# Mutating a minibinder against a bacterial HNH endonuclease

Target, a bacterial HNH endonuclease: MNVIKKICEVIDGEYVCDIDISVEEWKTLLTNDKVFDTKSIAALKKWFIEPNHSCTCFDIGKKYDLHSMSANGVINGLGGRVQKELGRFEVKGVGNIASGTKFITVMKSKEIGGKPKRNLWTIREELVQAINELDFFGTTEMPAVSITLTMS

Starting binder: NPEIEEIIKLIFQVFEKNKIGISEESRKKLISWAREALKNDKKLRKEVKRKLKRILAIQSKAVAVALLVEVIELLKPPGAGVEVTPLPPQ

This is the structural model for those sequences.
């Protein structure tokens, strides 16, 4: 299967890339421990709990990164594992964003503010929907269950 | 084997964290299945341990239960069954 290069470029401050991962694909990826490892789940949650699932990398770093791994680096690694697992595309940044753009697989990105400009990351809508459909971050209390094993 | 006993401990930590019920009969079966499946399979030990540690970090009980069932499916002998049932209202 040929891997398509998906071009990522900045247009009017917005990172534009045609990411076409479906809700059902995200649900499968979310339950795949080789893709969504513990660090990635923790990092993704940091954006998920923000209003509109959006926050600048600067503010995430201020809140969380003093004594832990960089959340934006973890998301960039997650983006790379998603591309590898799907095996159908790679993101390629052009211009001033040529390297380190794998996060765009997971997040939309927009430049905001003045000096310095900040990158506002927003979780892609299909991934948000997949998280919600699975109740992946456990916002709803479940009834008690038991597991029964039957003889072989 | 201390790695197998660690894995058994992790399994039941998942049960406790997520308040999943299990009868003493099923508990004994699961321990026996885990010991047999893991005794000669170092690759499976690594895979199961990785999966269990991740499940302990998952906040959704529904997702954790589903993933725990997947781990039990890796350990069960052929022809055995795993069922999830709701407990009666308290």
């Amino acid at each position: 299967m040929n891997v398509i290069k998906k071009i990522c470029e900045v247009i009017d401050g917005e990172y534009v890339c045609d990411i076409d991962i479906s809700v059902e694909e995200w649900k499968t990826l979310l339950t795949n421990d080789k893709v969504f490892d513990t660090k990635s789940i923790a990092a993704l949650k940091k954006w998920f709990i923000e209003p509109n699932h959006s926050c600048t990398c600067f503010d995430i770093g201020k809140k969380y990164d003093l004594h832990s791994m960089s959340a934006n680096g973890v998301i960039n690694g997650l983006g790379g594992r998603v591309q590898k697992e799907l095996g159908r595309f790679e993101v390629k940044g052009v211009g001033n964003i040529a390297s380190g753009t794998k996060f765009i697989t997971v997040m939309k990105s927009k430049e905001i503010g003045g000096k310095p400009k900040r990158n506002l990351w927003t979780i892609r809508e299909e991934l948000v929907q997949a998280i919600n459909e699975l109740d992946f971050f456990g916002t709803t209390e479940m009834p008690a269950v038991s597991i029964t094993l039957t003889m072989s | 084997n201390p790695e197998i006993e660690e894995i058994i401990k992790l399994i039941f930590q998942v049960f406790e964290k997520n308040k999943i019920g299990i009868s003493e009969e099923s508990r004994k079966k699961l321990i026996s299945w885990a010991r047999e499946a893991l005794k000669n399979d170092k690759k499976l030990r690594k895979e199961v341990k990785r999966k269990l540690k991740r499940i302990l970090a998952i906040q959704s009980k529904a997702v954790a239960v589903a993933l725990l069932v997947e781990v039990i499916e890796l350990l069960k002998p052929p022809g055995a069954g795993v069922e999830v049932t709701p407990l009666p209202p308290q």

Every structure here, and every gain, loss or lack of change, is computed rather than measured.

## K29I/K51R/A80S

The starting binder is the first parent. Its Lys29 hydrogen-bonds to the backbone of target Leu149, Lys51 forms a salt bridge with target Asp33, and Ala80 grazes the target's C-terminus.

The mutant ranks worse and is dropped. It cannot be placed reliably on the target, so the cause is unclear.

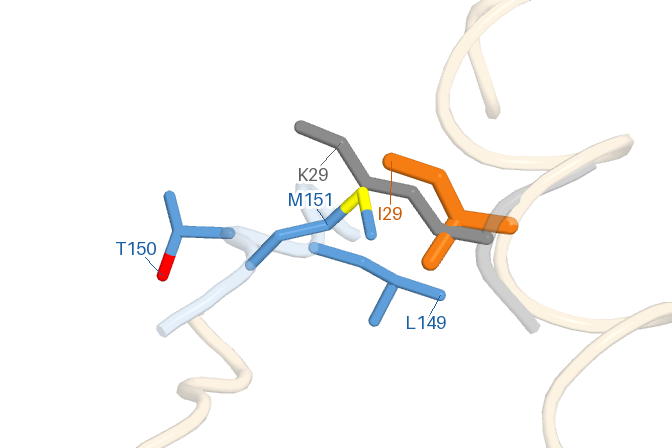
K29I near target Leu149 and Met151, with the old side chain gray, the new one orange and target residues blue. Throughout, dashed lines are the polar contacts of just the one model drawn; the text goes by what most predictions agree on, which may be fewer bonds.

## G21Y

Gly21, in a binder loop, makes backbone hydrogen bonds with target Val145 and Ile147.

Tyrosine is predicted to be tolerated, without a gain, so the parent stays. The ring adds contact with target Ser146, and the hydrogen bonds survive, presumably because they need no particular side chain.

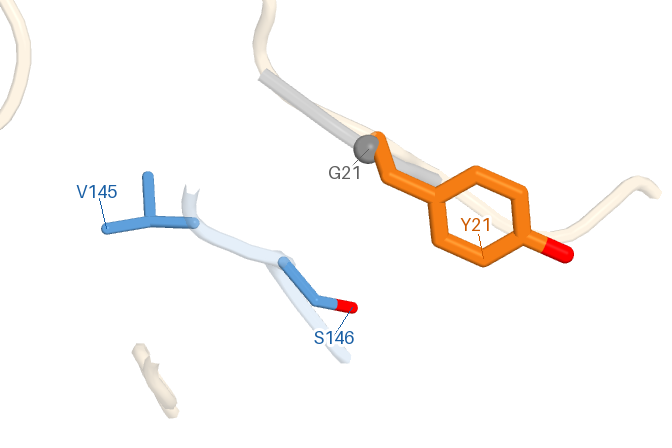
G21Y beside target Val145 and Ser146.

## R50N/G79I/E83L

Binder Arg50 forms a salt bridge with target Asp33, Gly79 brushes the target's C-terminus, and Glu83 pairs its backbone with target Thr148.

The predicted effect is strongly negative. No dependable binding mode emerges. Asparagine cannot keep the salt bridge, but any of these mutations could be responsible.

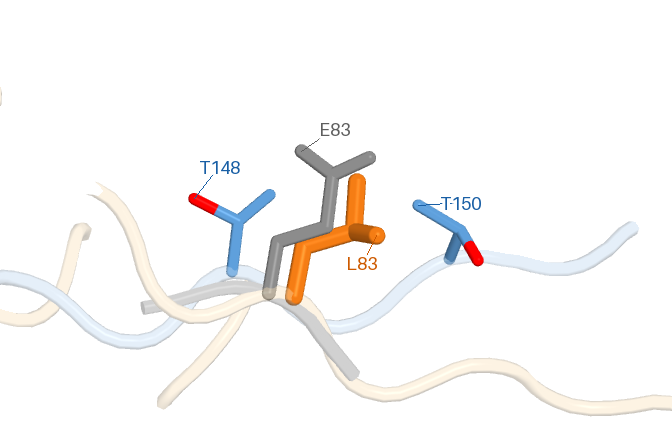
E83L beside target Thr148 and Thr150.

## V63P

Val63, in the binder's fourth helix, rests against target Phe136.

Proline is computed to be unfavorable. The modelled complex is uncertain, though proline, which lacks a backbone amide hydrogen, may disturb the helix.

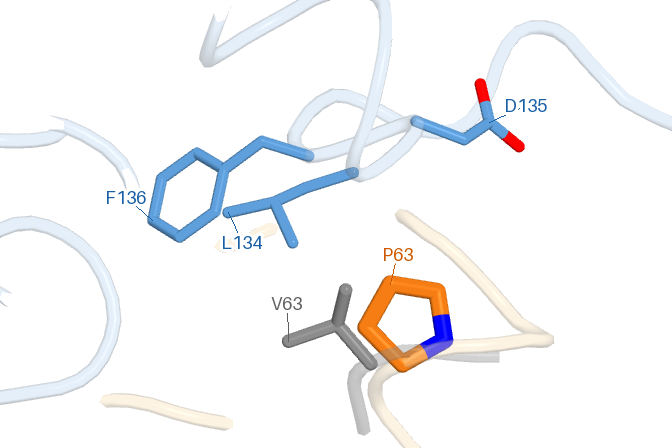
V63P near target Leu134, Asp135 and Phe136.

## S60I

Ser60, in a binder loop, hydrogen-bonds to the backbone of target Asp135 and touches Phe136.

This mutant ranks worse than the parent. Its position on the target is unresolved, but a bulky side chain without a hydroxyl plausibly fits this polar site poorly.

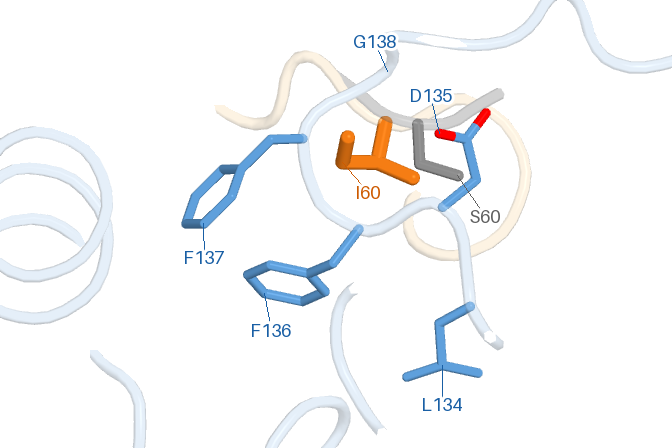
S60I beside target residues Leu134 to Gly138.

## R54F

Arg54, in the binder's third helix, hydrogen-bonds to the backbones of target Leu30 and Phe36 and lies against Asp33 and Ile41.

Phenylalanine is predicted to be highly advantageous, and this mutant becomes the parent. The ring settles against target Thr31, Asp33, Phe36 and Ile41, while binder Ser60 gains a backbone hydrogen bond with target Phe136. This partly hydrophobic patch probably suits an aromatic ring better than a charge that is costly to remove from water.

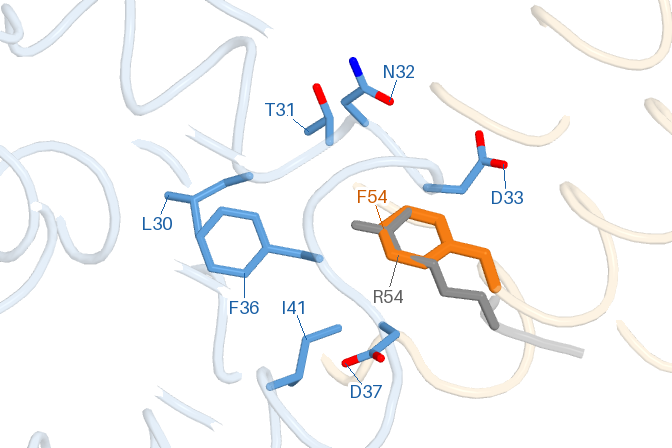
R54F among target Leu30, Thr31, Asp33, Phe36 and Ile41.

## K19R

Lys19, in a binder loop, makes only glancing contact with target Val145.

The predicted effect is neutral, and lysine is kept. Arginine is just as peripheral and carries the same charge, which probably explains the result.

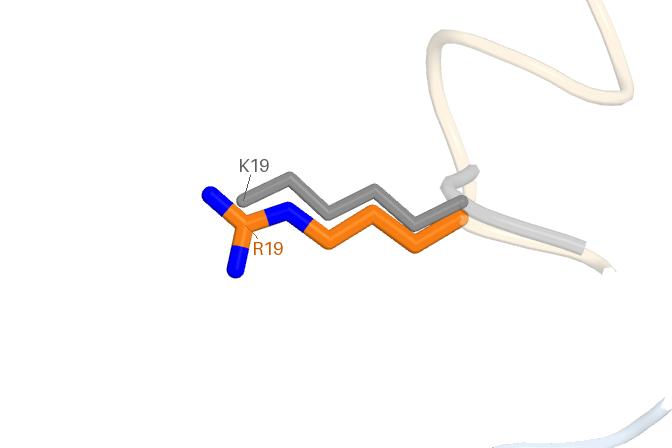
K19R, with no target residue close enough to be drawn.

## G21Y/S26D/Q59P

Binder Gly21 bonds to the backbone of the target strand. Ser26, in the second helix, hydrogen-bonds to the backbone of target Leu149. Loop residue Gln59 hydrogen-bonds to target Lys45 and touches Phe137.

The combination ranks better and becomes the parent, carrying R54F with it. Tyr21 again adds contact with target Ser146, and Asp26 keeps serine's interactions. Pro59 gives up the hydrogen bond and nestles against target Ile41, Phe136 and Phe137. That hydrophobic fit is a plausible source of the gain, although this mutant cannot separate the contributions.

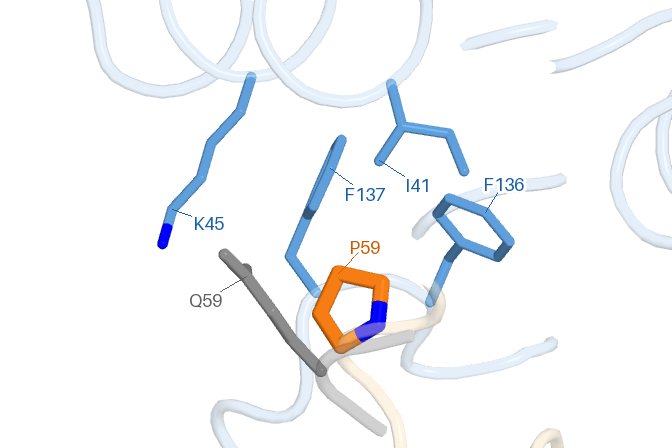
Q59P among target Ile41, Lys45, Phe136 and Phe137.

## R50E/A62V/E83F

Binder Arg50 holds target Asp33 through a salt bridge and a hydrogen bond to its backbone. Ala62 skims target Met142, and Glu83 pairs with target Thr148.

These mutations are computed to be very unfavorable. Val62 now meets target Met142 and Phe83 meets target Thr150, but Glu50 nearly loses touch with Asp33. Reversing the charge opposite an aspartate may outweigh the added packing, though that change is not tested alone.

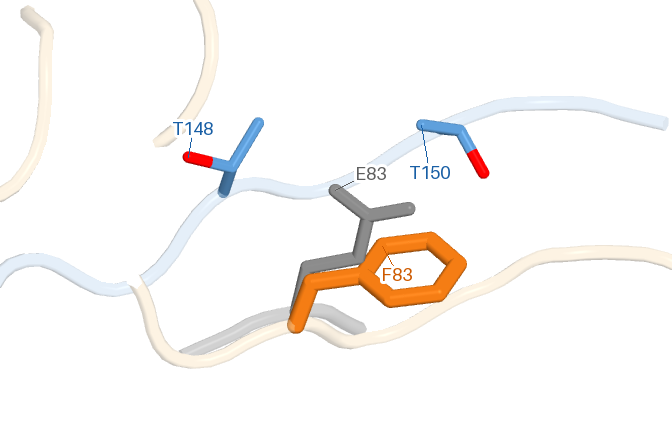
E83F beside target Thr148 and Thr150.

## G81S

Gly81, in the binder's strand, hydrogen-bonds to both the backbone and the side chain of target Thr150.

The mutant ranks about level with the parent and is not kept. Serine retains the backbone pairing, which may be the part that matters. Binder Pro59 also loses contact with target Phe136, at no evident cost.

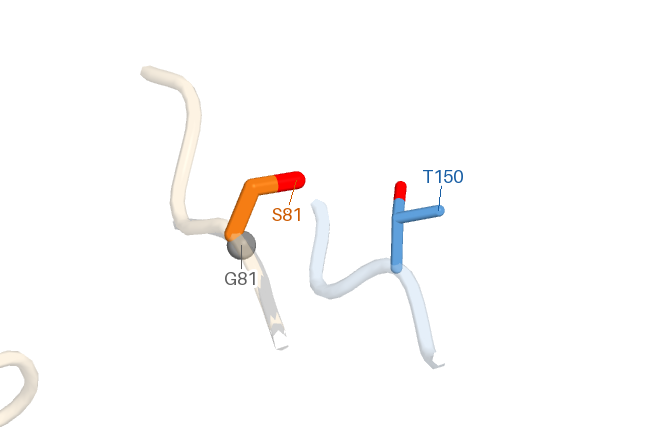
G81S beside target Thr150.

## S60K

In the current parent, Ser60 hydrogen-bonds to the backbones of target Asp135 and Phe136.

Lysine is predicted to be severely damaging. It forms a salt bridge with Asp135 but loses serine's hydrogen bonds, and binder Lys29, Trp33 and Gly79 lose interactions near the target's C-terminus. As with isoleucine, a larger side chain seems unable to reproduce serine's close fit.

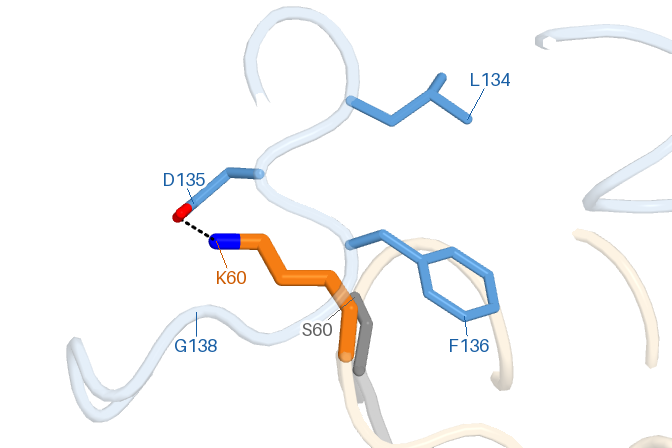
S60K near target Leu134, Asp135, Phe136 and Gly138.

## P59Y

Binder Pro59 sits against target Ile41, Phe136 and Phe137.

The predicted effect of tyrosine is negative. It touches target Ile41, Lys45 and Phe137 but misses Phe136. Proline's compact shape and its restraint on the loop may matter more than a large ring.

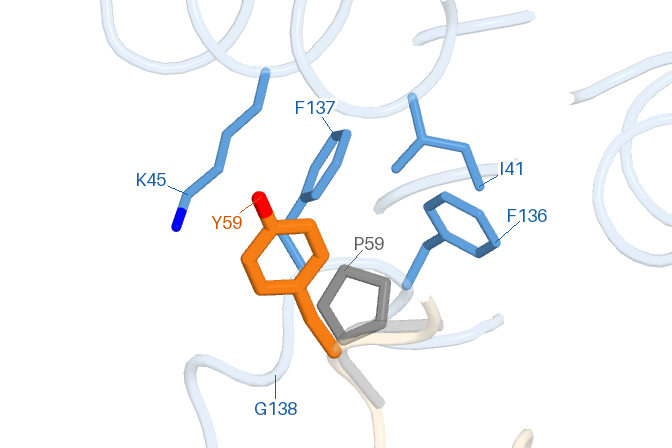
P59Y among target Ile41, Lys45, Phe136 and Phe137.

## P59N

Asparagine now replaces the same proline on that hydrophobic patch.

The mutant ranks far worse, so proline stays. Asn59 reaches only target Phe137. A small polar side chain probably covers the patch even less well than tyrosine, while also loosening the loop.

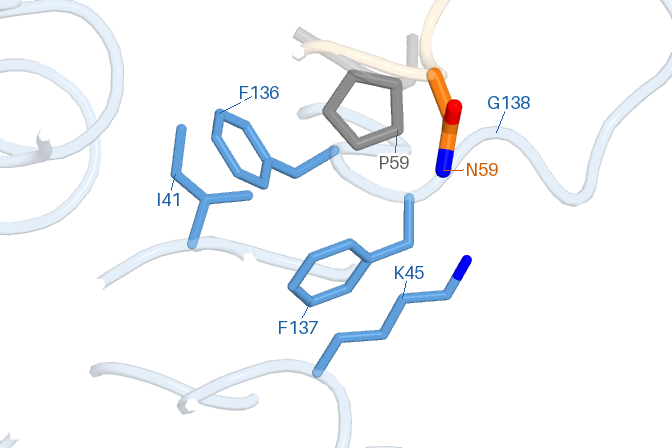
P59N near target Ile41, Lys45, Phe136 and Phe137.

## D26R/S60P/G81F

Binder Asp26 hydrogen-bonds to target Leu149, Ser60 to target Asp135 and Phe136, and Gly81 to target Thr150.

Together the mutations are computed to be strongly unfavorable. Phe81 keeps its backbone pairing and reaches target Ser152, while Arg26 and Pro60 still touch the target but no longer hydrogen-bond to it. Those lost bonds are a likely cause, though no single mutation can be blamed.

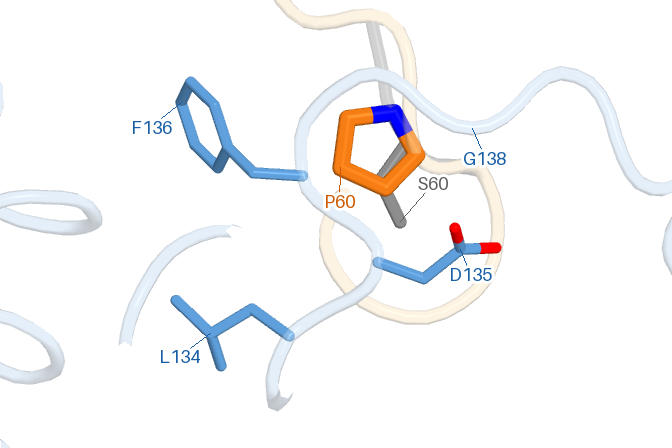
S60P near target Leu134, Asp135, Phe136 and Gly138.

## L68P

Leu68, within the binder's fourth helix, presses against target Ile147.

Proline is predicted to be very damaging. It makes no lasting target contact, and binder Phe15 also loses Ile147, although Lys19 gains contacts with the target. Proline probably distorts the helix and the hydrophobic cluster around it.

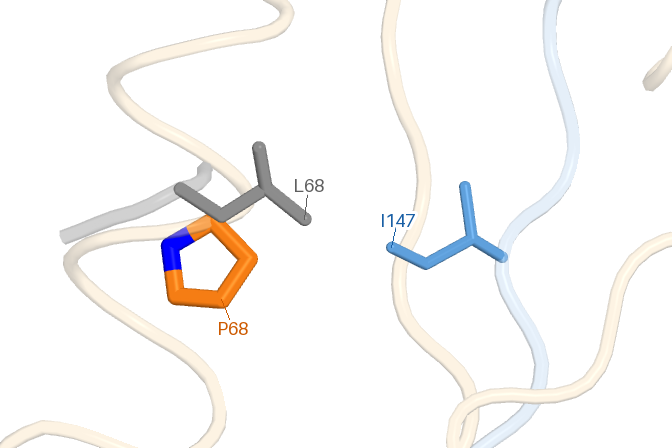
L68P near target Ile147.

## The final design

The best design is G21Y/S26D/R54F/Q59P. It ranks far better than the starting binder, and its interface is predicted with confidence.

Final binder: NPEIEEIIKLIFQVFEKNKIYISEEDRKKLISWAREALKNDKKLRKEVKRKLKFILAIPSKAVAVALLVEVIELLKPPGAGVEVTPLPPQ

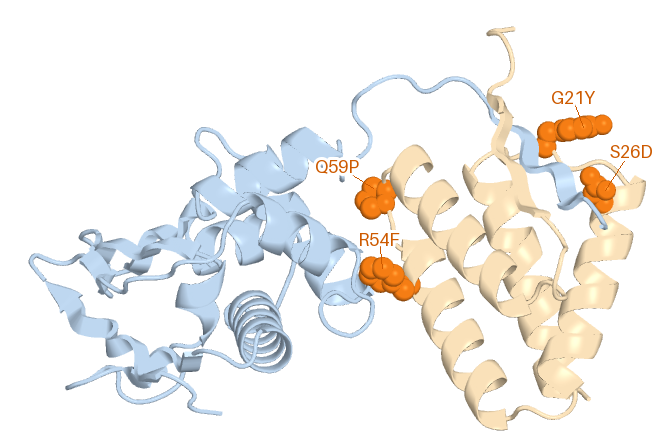
The final complex, with the target pale blue, the binder pale orange and the side chains of G21Y/S26D/R54F/Q59P as orange spheres.

## What this target wants from a binder

The predictions favor backbone pairing along the target's Ala144 to Thr150 segment, supplied by binder positions 21, 81, 83, 85 and 87. Side chains have some freedom here, since Tyr21 and Ser81 are each tolerated. Hydrophobic binder residues enclose this segment: Ile20, Val65 and Val84 at target Val145; Phe15, Leu68 and Ile72 at target Ile147; and Leu30, Trp33 and Val82 at target Leu149.

Elsewhere, they favor an aromatic ring at binder position 54 against target Phe36, the clearest single gain. They also favor a compact proline at 59 against target Ile41, Phe136 and Phe137, and a small, hydrogen-bonding serine at 60. Positive charges at binder positions 50 and 51, facing target Asp33, look worth keeping, although these were changed only in combinations.

The changes to avoid are larger residues at 60, tyrosine or asparagine at 59, and proline at helix positions 63 and 68. An added contact, even a salt bridge, need not improve predicted binding when existing hydrogen bonds or packing are lost with it.